Side-chain swaps in a nanobody against acyl-CoA-binding domain-containing protein 5A

The target is acyl-CoA-binding domain-containing protein 5A from Pancrustacea.

Target sequence: MKNEYDSNANLRYGAFRRSTMAGSSPQQQFDAAVQLIRGLPKDGPFQPSNDMKLRLYGFFKQATEGPCTQPAPSFWDVVGKAKWAAWKNLGDLPSEQAMTSYVDEIKQTSVGV

Starting nanobody, numbered sequentially along the chain: QVQLVESGGGLVQAGGSLRLSCAASGRTISKYVMGWFRQAPGKERDIVAAISWDGGETYYADSVKGRFTISRDNAKNTVYLQMNSLKPEDTAVYYCNASFYIYDDGEFVESWGQGTQVTVSS

Co-folded model of the target and the binder:
């Protein structure tokens, strides 16, 4: 299982690890973490929980667009409402803090360090 | 893990009525948002109607408002779509959908039925 990452996933994982070393800015670490997550194979060894996916989504939206100002989605859009709440509940969390929170989520998994 | 089976579709003349049923098994639907979607040939699947887990809120697409009524009977584990004043434009495969999310547990569940054909002749 550990050896089943494709070559692109391995490159992104290496870039993320390098970004967490001394000298990288929160923005640089965030960018690497986003690329790592976007490149994860669907059938790979890392399978994040729905809760983790929602936390990553909220932090990503806060980091890139700021606090949520969108109205809640309709009740029948269950996934959309969950995503909206994950973002909305971050309140006024500053963009840089959202970046570091996103990175910290990744560091706590078997994918990140 | 909820299995959904639609029934009640068929051929009907314009102006007629049909009642679709969606029988659920494997889990009770009492925590689920239930919906009906439809897909006409060559088109994407679109929401038709939805009903909240307790029945307190309903939604209808503009094209069916006043003609269609969604309801649920949690004791029978079943959701219904009463379709009145049917039009040729309502011709589609109708799908039942059950969805559920608990923020505290991070659980998301979505299930679709196999669909039932509704054909409205002019």
């Amino acid at each position: 299982m550990k050896n089943e990452y494709d070559s692109n996933a391995n490159l992104r994982y290496g870039a993320f690890r390098r970004s967490t070393m001394a000298g990288s800015s929160p923005q640089q670490q965030f960018d690497a973490a986003v690329q790592l997550i976007r490149g994860l194979p669907k059938d790979g060894p890392f399978q994040p929980s729905n809760d983790m996916k929602l936390r990553l989504y909220g932090f990503f939206k806060q980091a890139t667009e700021g606090p949520c100002t969108q109205p809640a989605p309709s009740f029948w859009d269950v996934v959309g409402k969950a995503k909206w709440a994950a973002w909305k509940n971050l309140g006024d969390l500053p963009s840089e803090q959202a970046m570091t929170s996103y990175v910290d989520e990744i560091k706590q998994t078997s994918v990140g360090v | 893990q909820v299995q959904l089976v639609e029934s009640g579709g068929g051929l009907v003349q314009a102006g007629g009525s049909l009642r679709l049923s969606c029988a659920a098994s494997g889990r009770t639907i009492s925590k689920y948002v239930m919906g009906w979607f439809r897909q006409a040939p060559g088109k994407e699947r679109d929401i038709v109607a939805a009903i909240s887990w307790d029945g307190g809120e309903t939604y209808y697409a503009d094209s069916v408002k006043g003609r269609f009524t969604i309801s649920r009977d949690n004791a029978k584990n079943t959701v219904y779509l009463q379709m009145n004043s049917l039009k040729p434009e309502d011709t589609a495969v109708y799908y039942c959908n059950a969805s559920f999310y608990i923020y505290d547990d991070g659980e998301f569940v979505e299930s679709w039925g196999q669909g039932t054909q509704v054909t409205v002749s002019s």

All structures and effects on binding are computational predictions, not measurements.

Candidate 1 introduces I51→M + S99→T + F108→A, and predicted binding falls relative to the starting design, which remains the parent. In CDR3, S99 and F108 had rested against target V78, and F108 also against V79; CDR2 residue I51 only grazed target F75. The candidate cannot be placed reliably, but alanine plausibly leaves the valines uncovered.

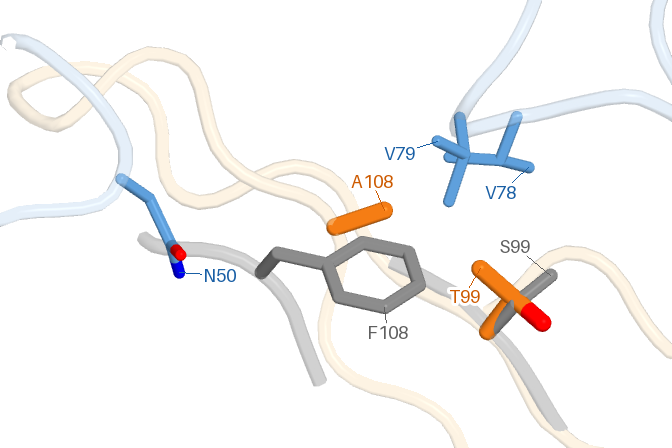
F108→A and S99→T overlaid on the parent pose near target V78 and V79, with old side chains gray, new ones orange and target residues blue. Each close-up shows one of several predicted models, with close polar atoms joined by dashes; a bond that most other predictions lack is treated as absent in the text.

Candidate 2, S99→D + Y103→V + F108→L, is predicted to underperform the parent. These CDR3 swaps put a charge where serine met target V78, remove a tyrosine skimming target D51 and shrink the side chain covering the valines. Charge beside a nonpolar surface may be costly, though the binding geometry is unresolved.

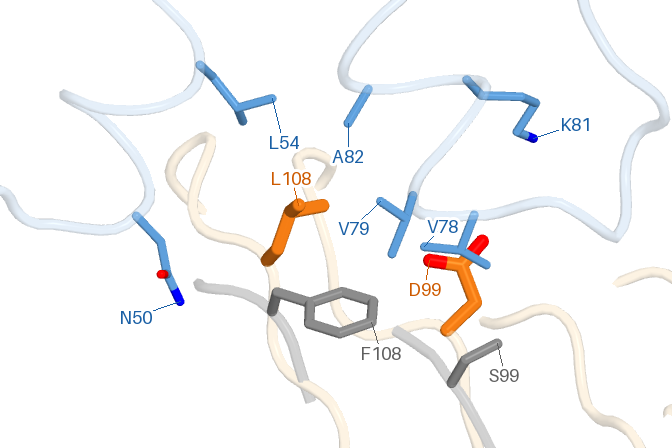
F108→L and S99→D near target V78, V79 and A82.

Introducing Y59→R + Y101→I + E107→L in candidate 3 brings a predicted decline in binding. CDR2 residue Y59 had lain against target F75 and W76, and CDR3 residue Y101 against target L54 and A82, while E107 brushed target N50. No dependable complex emerges, perhaps because both rings are gone.

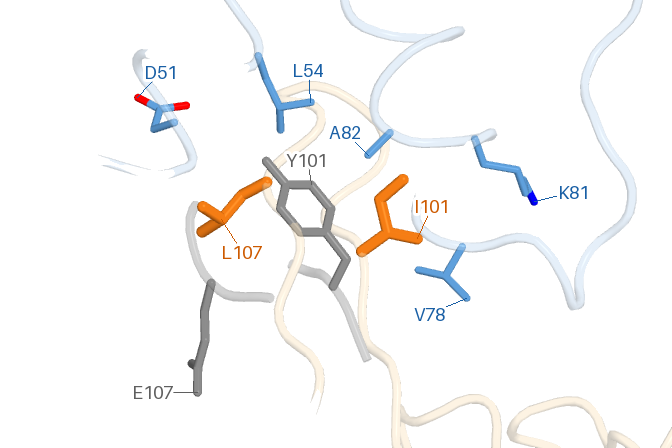
Y101→I and E107→L near target D51, L54 and A82.

For candidate 4, S52→M + T58→Y + Y59→D, the computed effect is unfavorable. All three CDR2 positions bordered target F75, T58 only marginally. Larger side chains at 52 and 58 could crowd that ring, but the placement is too uncertain to tell.

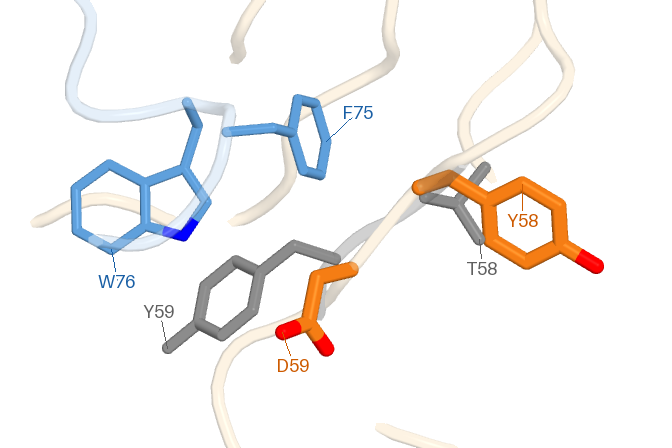
Y59→D and T58→Y overlaid on the parent pose beside target F75 and W76.

With S52→A + G106→Q in candidate 5, the predicted verdict is impairment. The binder loses a hydroxyl beside target F75 and gains a side chain where CDR3 passed lightly over target N50 and D51. Without a trustworthy structure, the decline is unexplained.

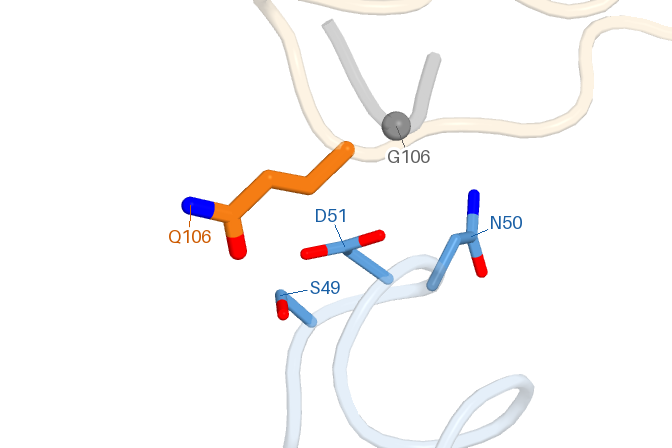
G106→Q overlaid on the parent pose near target S49, N50 and D51.

In candidate 6, Y59→D + F100→M + Y103→K improves predicted binding, and this design becomes the parent. D59 keeps the tyrosine's contacts with target F75 and W76 and adds a hydrogen bond to W76, whose indole NH is a natural partner for a carboxylate. M100 and K103 stay peripheral, and binder S99 loosens from target V78. The new bond may explain the gain, although the same aspartate did not rescue candidate 4.

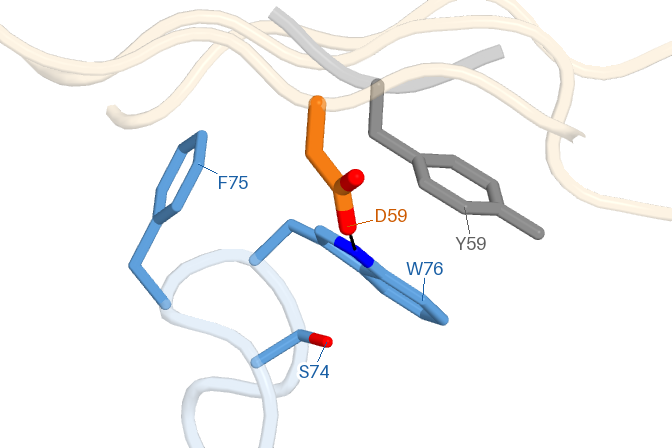
Y59→D beside target S74, F75 and W76.

Candidate 7, I102→D + G106→Q, is predicted to outperform the parent by a wide margin and replaces it. Q106 retains the glycine's backbone hydrogen bond to target N50, adds a hydrogen bond to target S49 and settles against target D51, an edge well suited to a neutral amide. Binder Y101 moves from target L54 to N50. Position 102 has no lasting contact before or after, so glutamine is the likelier contributor, though candidate 5 suggests its value depends on context.

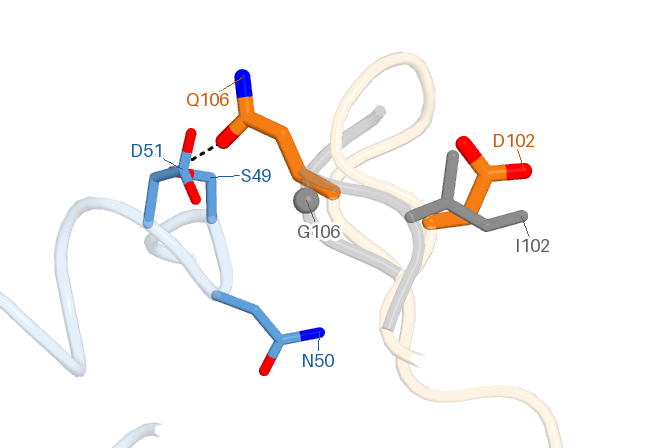
G106→Q and I102→D with target S49, N50 and D51.

Introducing A50→M + S52→W + M100→I in candidate 8 produces a steep predicted decline. Binder A50 had sat against target F75 and W76, and S52 against F75, while M100 hardly reached target V78. The complex is poorly defined; the target's rings may leave no room for so much CDR2 bulk.

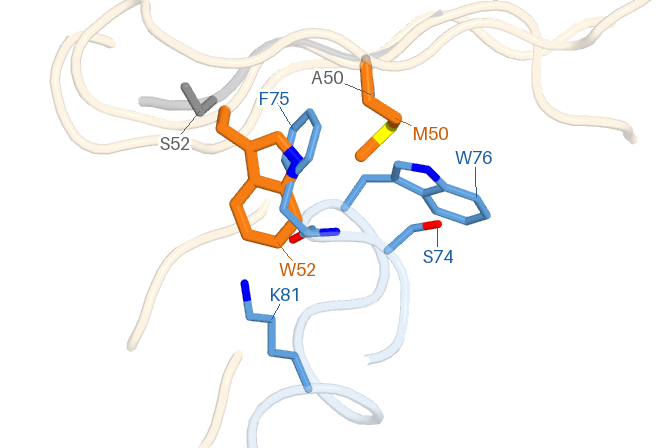
A50→M and S52→W overlaid on the parent pose beside target F75 and W76.

For candidate 9, G56→R + S99→H + D104→G, the computed effect is favorable, making it the parent. Serine 99 only skimmed target W76 and V78, whereas histidine reaches V78 properly, plausibly filling a gap. Position 56 in CDR2 and position 104 in CDR3 stay clear of the target, though indirect effects remain possible.

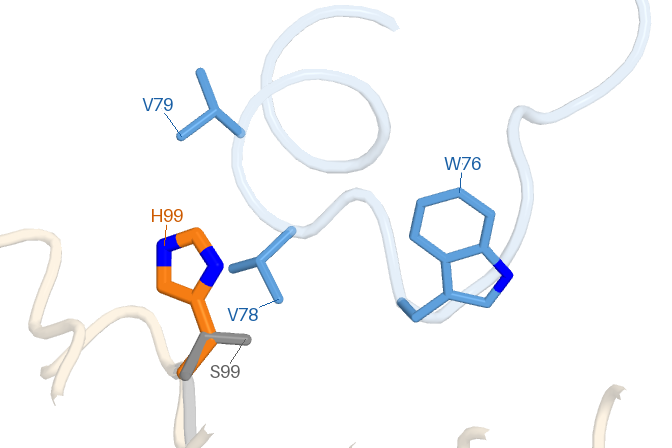
S99→H near target W76, V78 and V79.

With S52→A + E57→K + V109→L in candidate 10, the predicted verdict is essentially no change, and the parent stays. Binder positions 52 and 57 keep their contact with target F75, and 109 remains off the interface. K57 approaches the like-charged target K81 without an evident net cost.

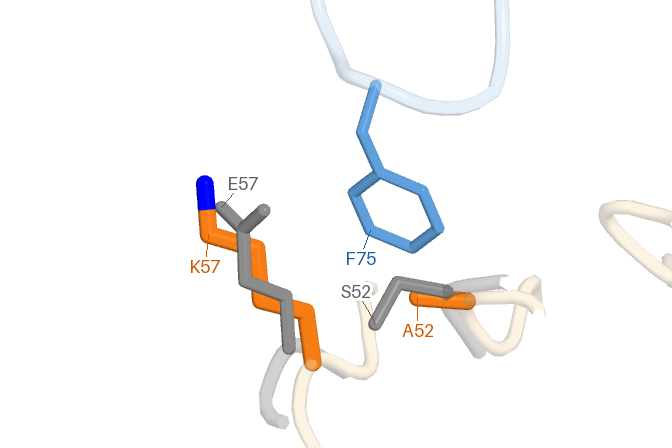
E57→K and S52→A beside target F75.

In candidate 11, D59→Y + G104→D + Q106→G restores three starting residues and reduces predicted binding. Tyrosine still meets target F75 and W76 but lacks the hydrogen bond, and glycine gives up the bonds to target S49 and N50. Binder Y101 loses target N50 and its bond to the D51 backbone, and now touches target L54, as does binder F108. Position 104 still makes no contact. The added nonpolar contacts apparently cannot replace the polar ones.

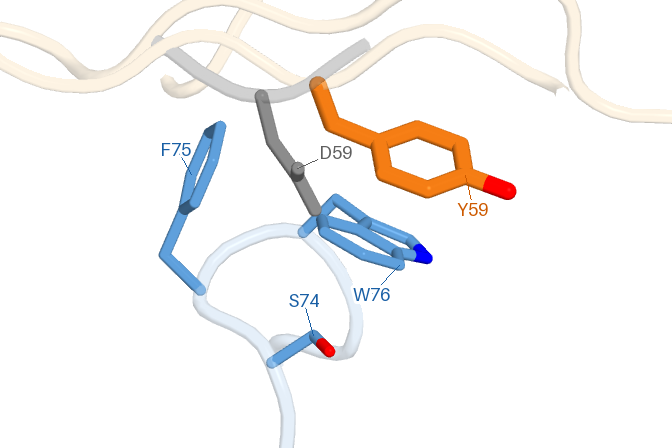
D59→Y beside target S74, F75 and W76.

Candidate 12, I51→V + Y101→T + F108→Y, is predicted to underperform the parent severely. Y101 had hydrogen-bonded to both the side chain and backbone of target D51, and F108 had covered target N50, V78, V79 and A82; binder I51 was marginal. No credible arrangement is found. Threonine is probably too short, and a hydroxyl at 108 may fit poorly.

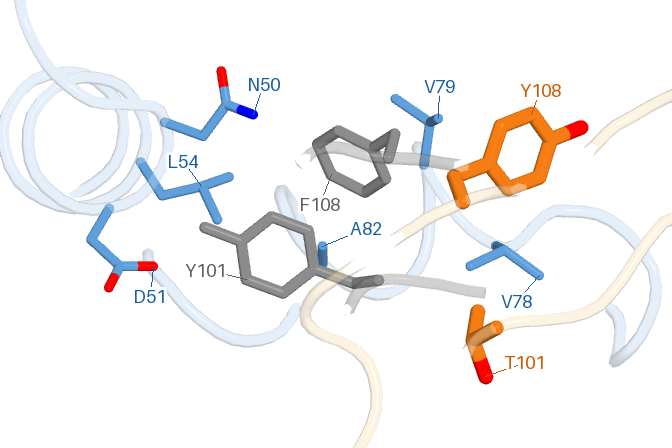
F108→Y and Y101→T near target N50, D51, V78, V79 and A82.

Introducing S52→K + D59→Y + F108→I in candidate 13 brings a large predicted decline. It places a long cation beside target F75, removes the carboxylate bonded to target W76 and takes the ring away from the target valines. Any of these could matter, and the position on the target is indeterminate.

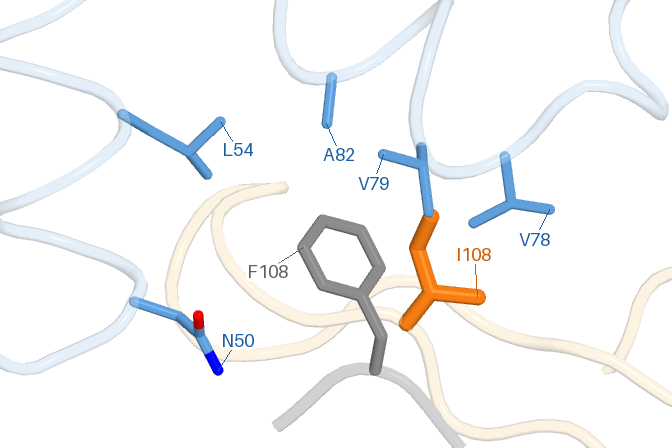
F108→I overlaid on the parent pose near target N50, V78, V79 and A82.

For candidate 14, H99→I + Y101→A + Q106→D, the computed effect is strongly unfavorable. I99 preserves the contact with target V78, but A101 loses the bonds to target D51 and only grazes V78. D106 merely brushes target N50, and binder F108 loses that residue too. The polar network disappears, perhaps partly because aspartate is short and repelled by target D51.

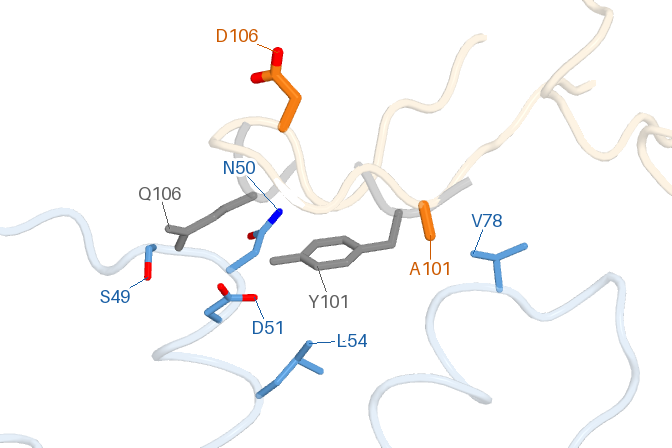
Q106→D and Y101→A near target S49, N50 and D51.

With I51→V + S52→H + Y101→R in candidate 15, the predicted verdict is marked impairment. The CDR2 swaps leave the contacts with target F75 as they were. R101 forms a salt bridge with target D51 but forfeits the tyrosine's backbone bond there and its contact with target N50, while binder Q106 releases target S49. Charge pairing seems a poor substitute for the tyrosine's fit.

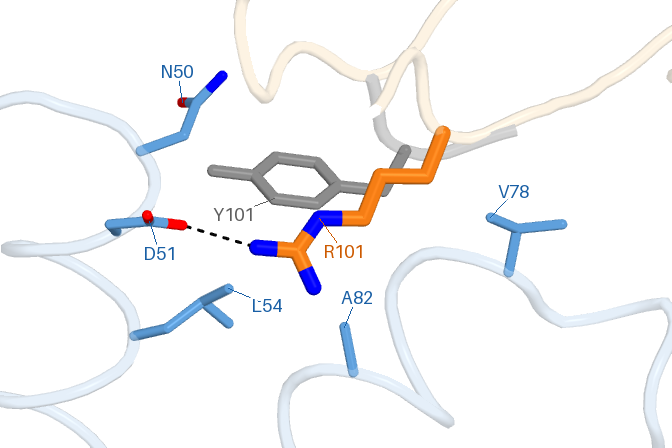
Y101→R near target N50, D51 and L54.

In candidate 16, Q106→D + E107→L + F108→D sharply reduces predicted binding. The binder shifts: D106 leaves target S49, N50 and D51 to skim target Y57, K61 and K83, L107 loses the glutamate's hydrogen bond to target N50, and D108 trades the valine patch for a salt bridge with target K83. Binder Y101 abandons target D51 for L54 and V79. The new ion pair apparently cannot offset these losses.

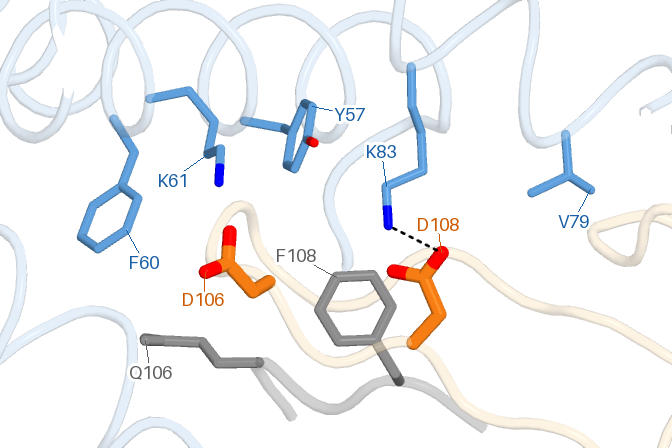
F108→D and Q106→D near target Y57, K61 and K83, with the parent overlaid on the new pose.

Candidate 17, A50→Y + E57→L + T58→L, is predicted to fall far below the parent. All three CDR2 positions bordered target F75, and A50 also met target W76. The geometry is again unresolved, but as in candidate 8, a large residue at binder position 50 may obstruct those rings.

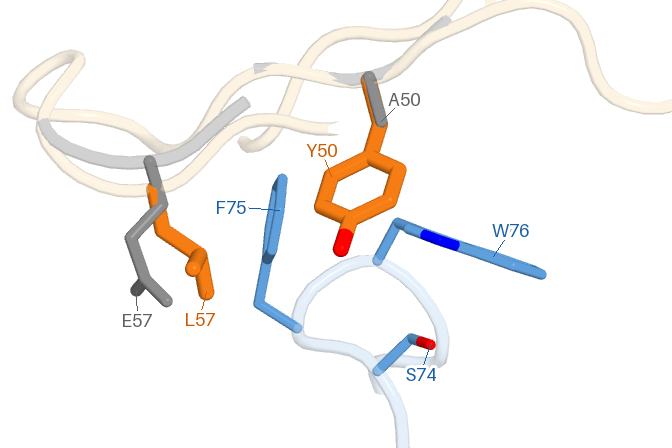
A50→Y and E57→L overlaid on the parent pose beside target F75 and W76.

The best design overall is candidate 9, carrying G56→R + Y59→D + S99→H + F100→M + I102→D + Y103→K + D104→G + G106→Q. Its predicted binding is far better than the starting design's, with moderate confidence in the interface.

Final sequence: QVQLVESGGGLVQAGGSLRLSCAASGRTISKYVMGWFRQAPGKERDIVAAISWDGRETDYADSVKGRFTISRDNAKNTVYLQMNSLKPEDTAVYYCNAHMYDKGDQEFVESWGQGTQVTVSS

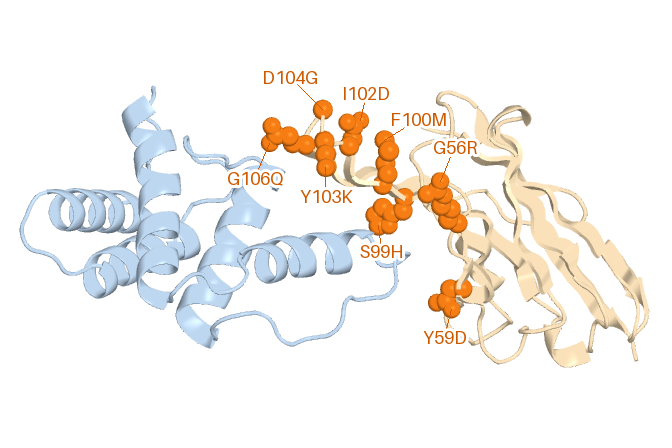
The final complex, with the target pale blue, the binder pale orange and side chains that differ from the start as orange spheres.

Because swaps always came in groups, individual preferences are inferences. Around the target's F75 and W76 loop, the predictions favor a close-fitting surface of binder V33, I47, A50, S52 and E57, with small residues at 50 and 52 and a hydrogen-bonding aspartate at 59. Over target V78, V79 and A82, they favor phenylalanine at binder 108, with histidine at 99 also reaching V78. At target S49, N50 and D51, they favor polar side chains with enough reach to hydrogen-bond: binder Y101, Q106 and E107. They disfavor bulk at binder 50, aspartate at 106, every replacement tried for Y101 or F108, and salt bridges gained at the expense of these contacts.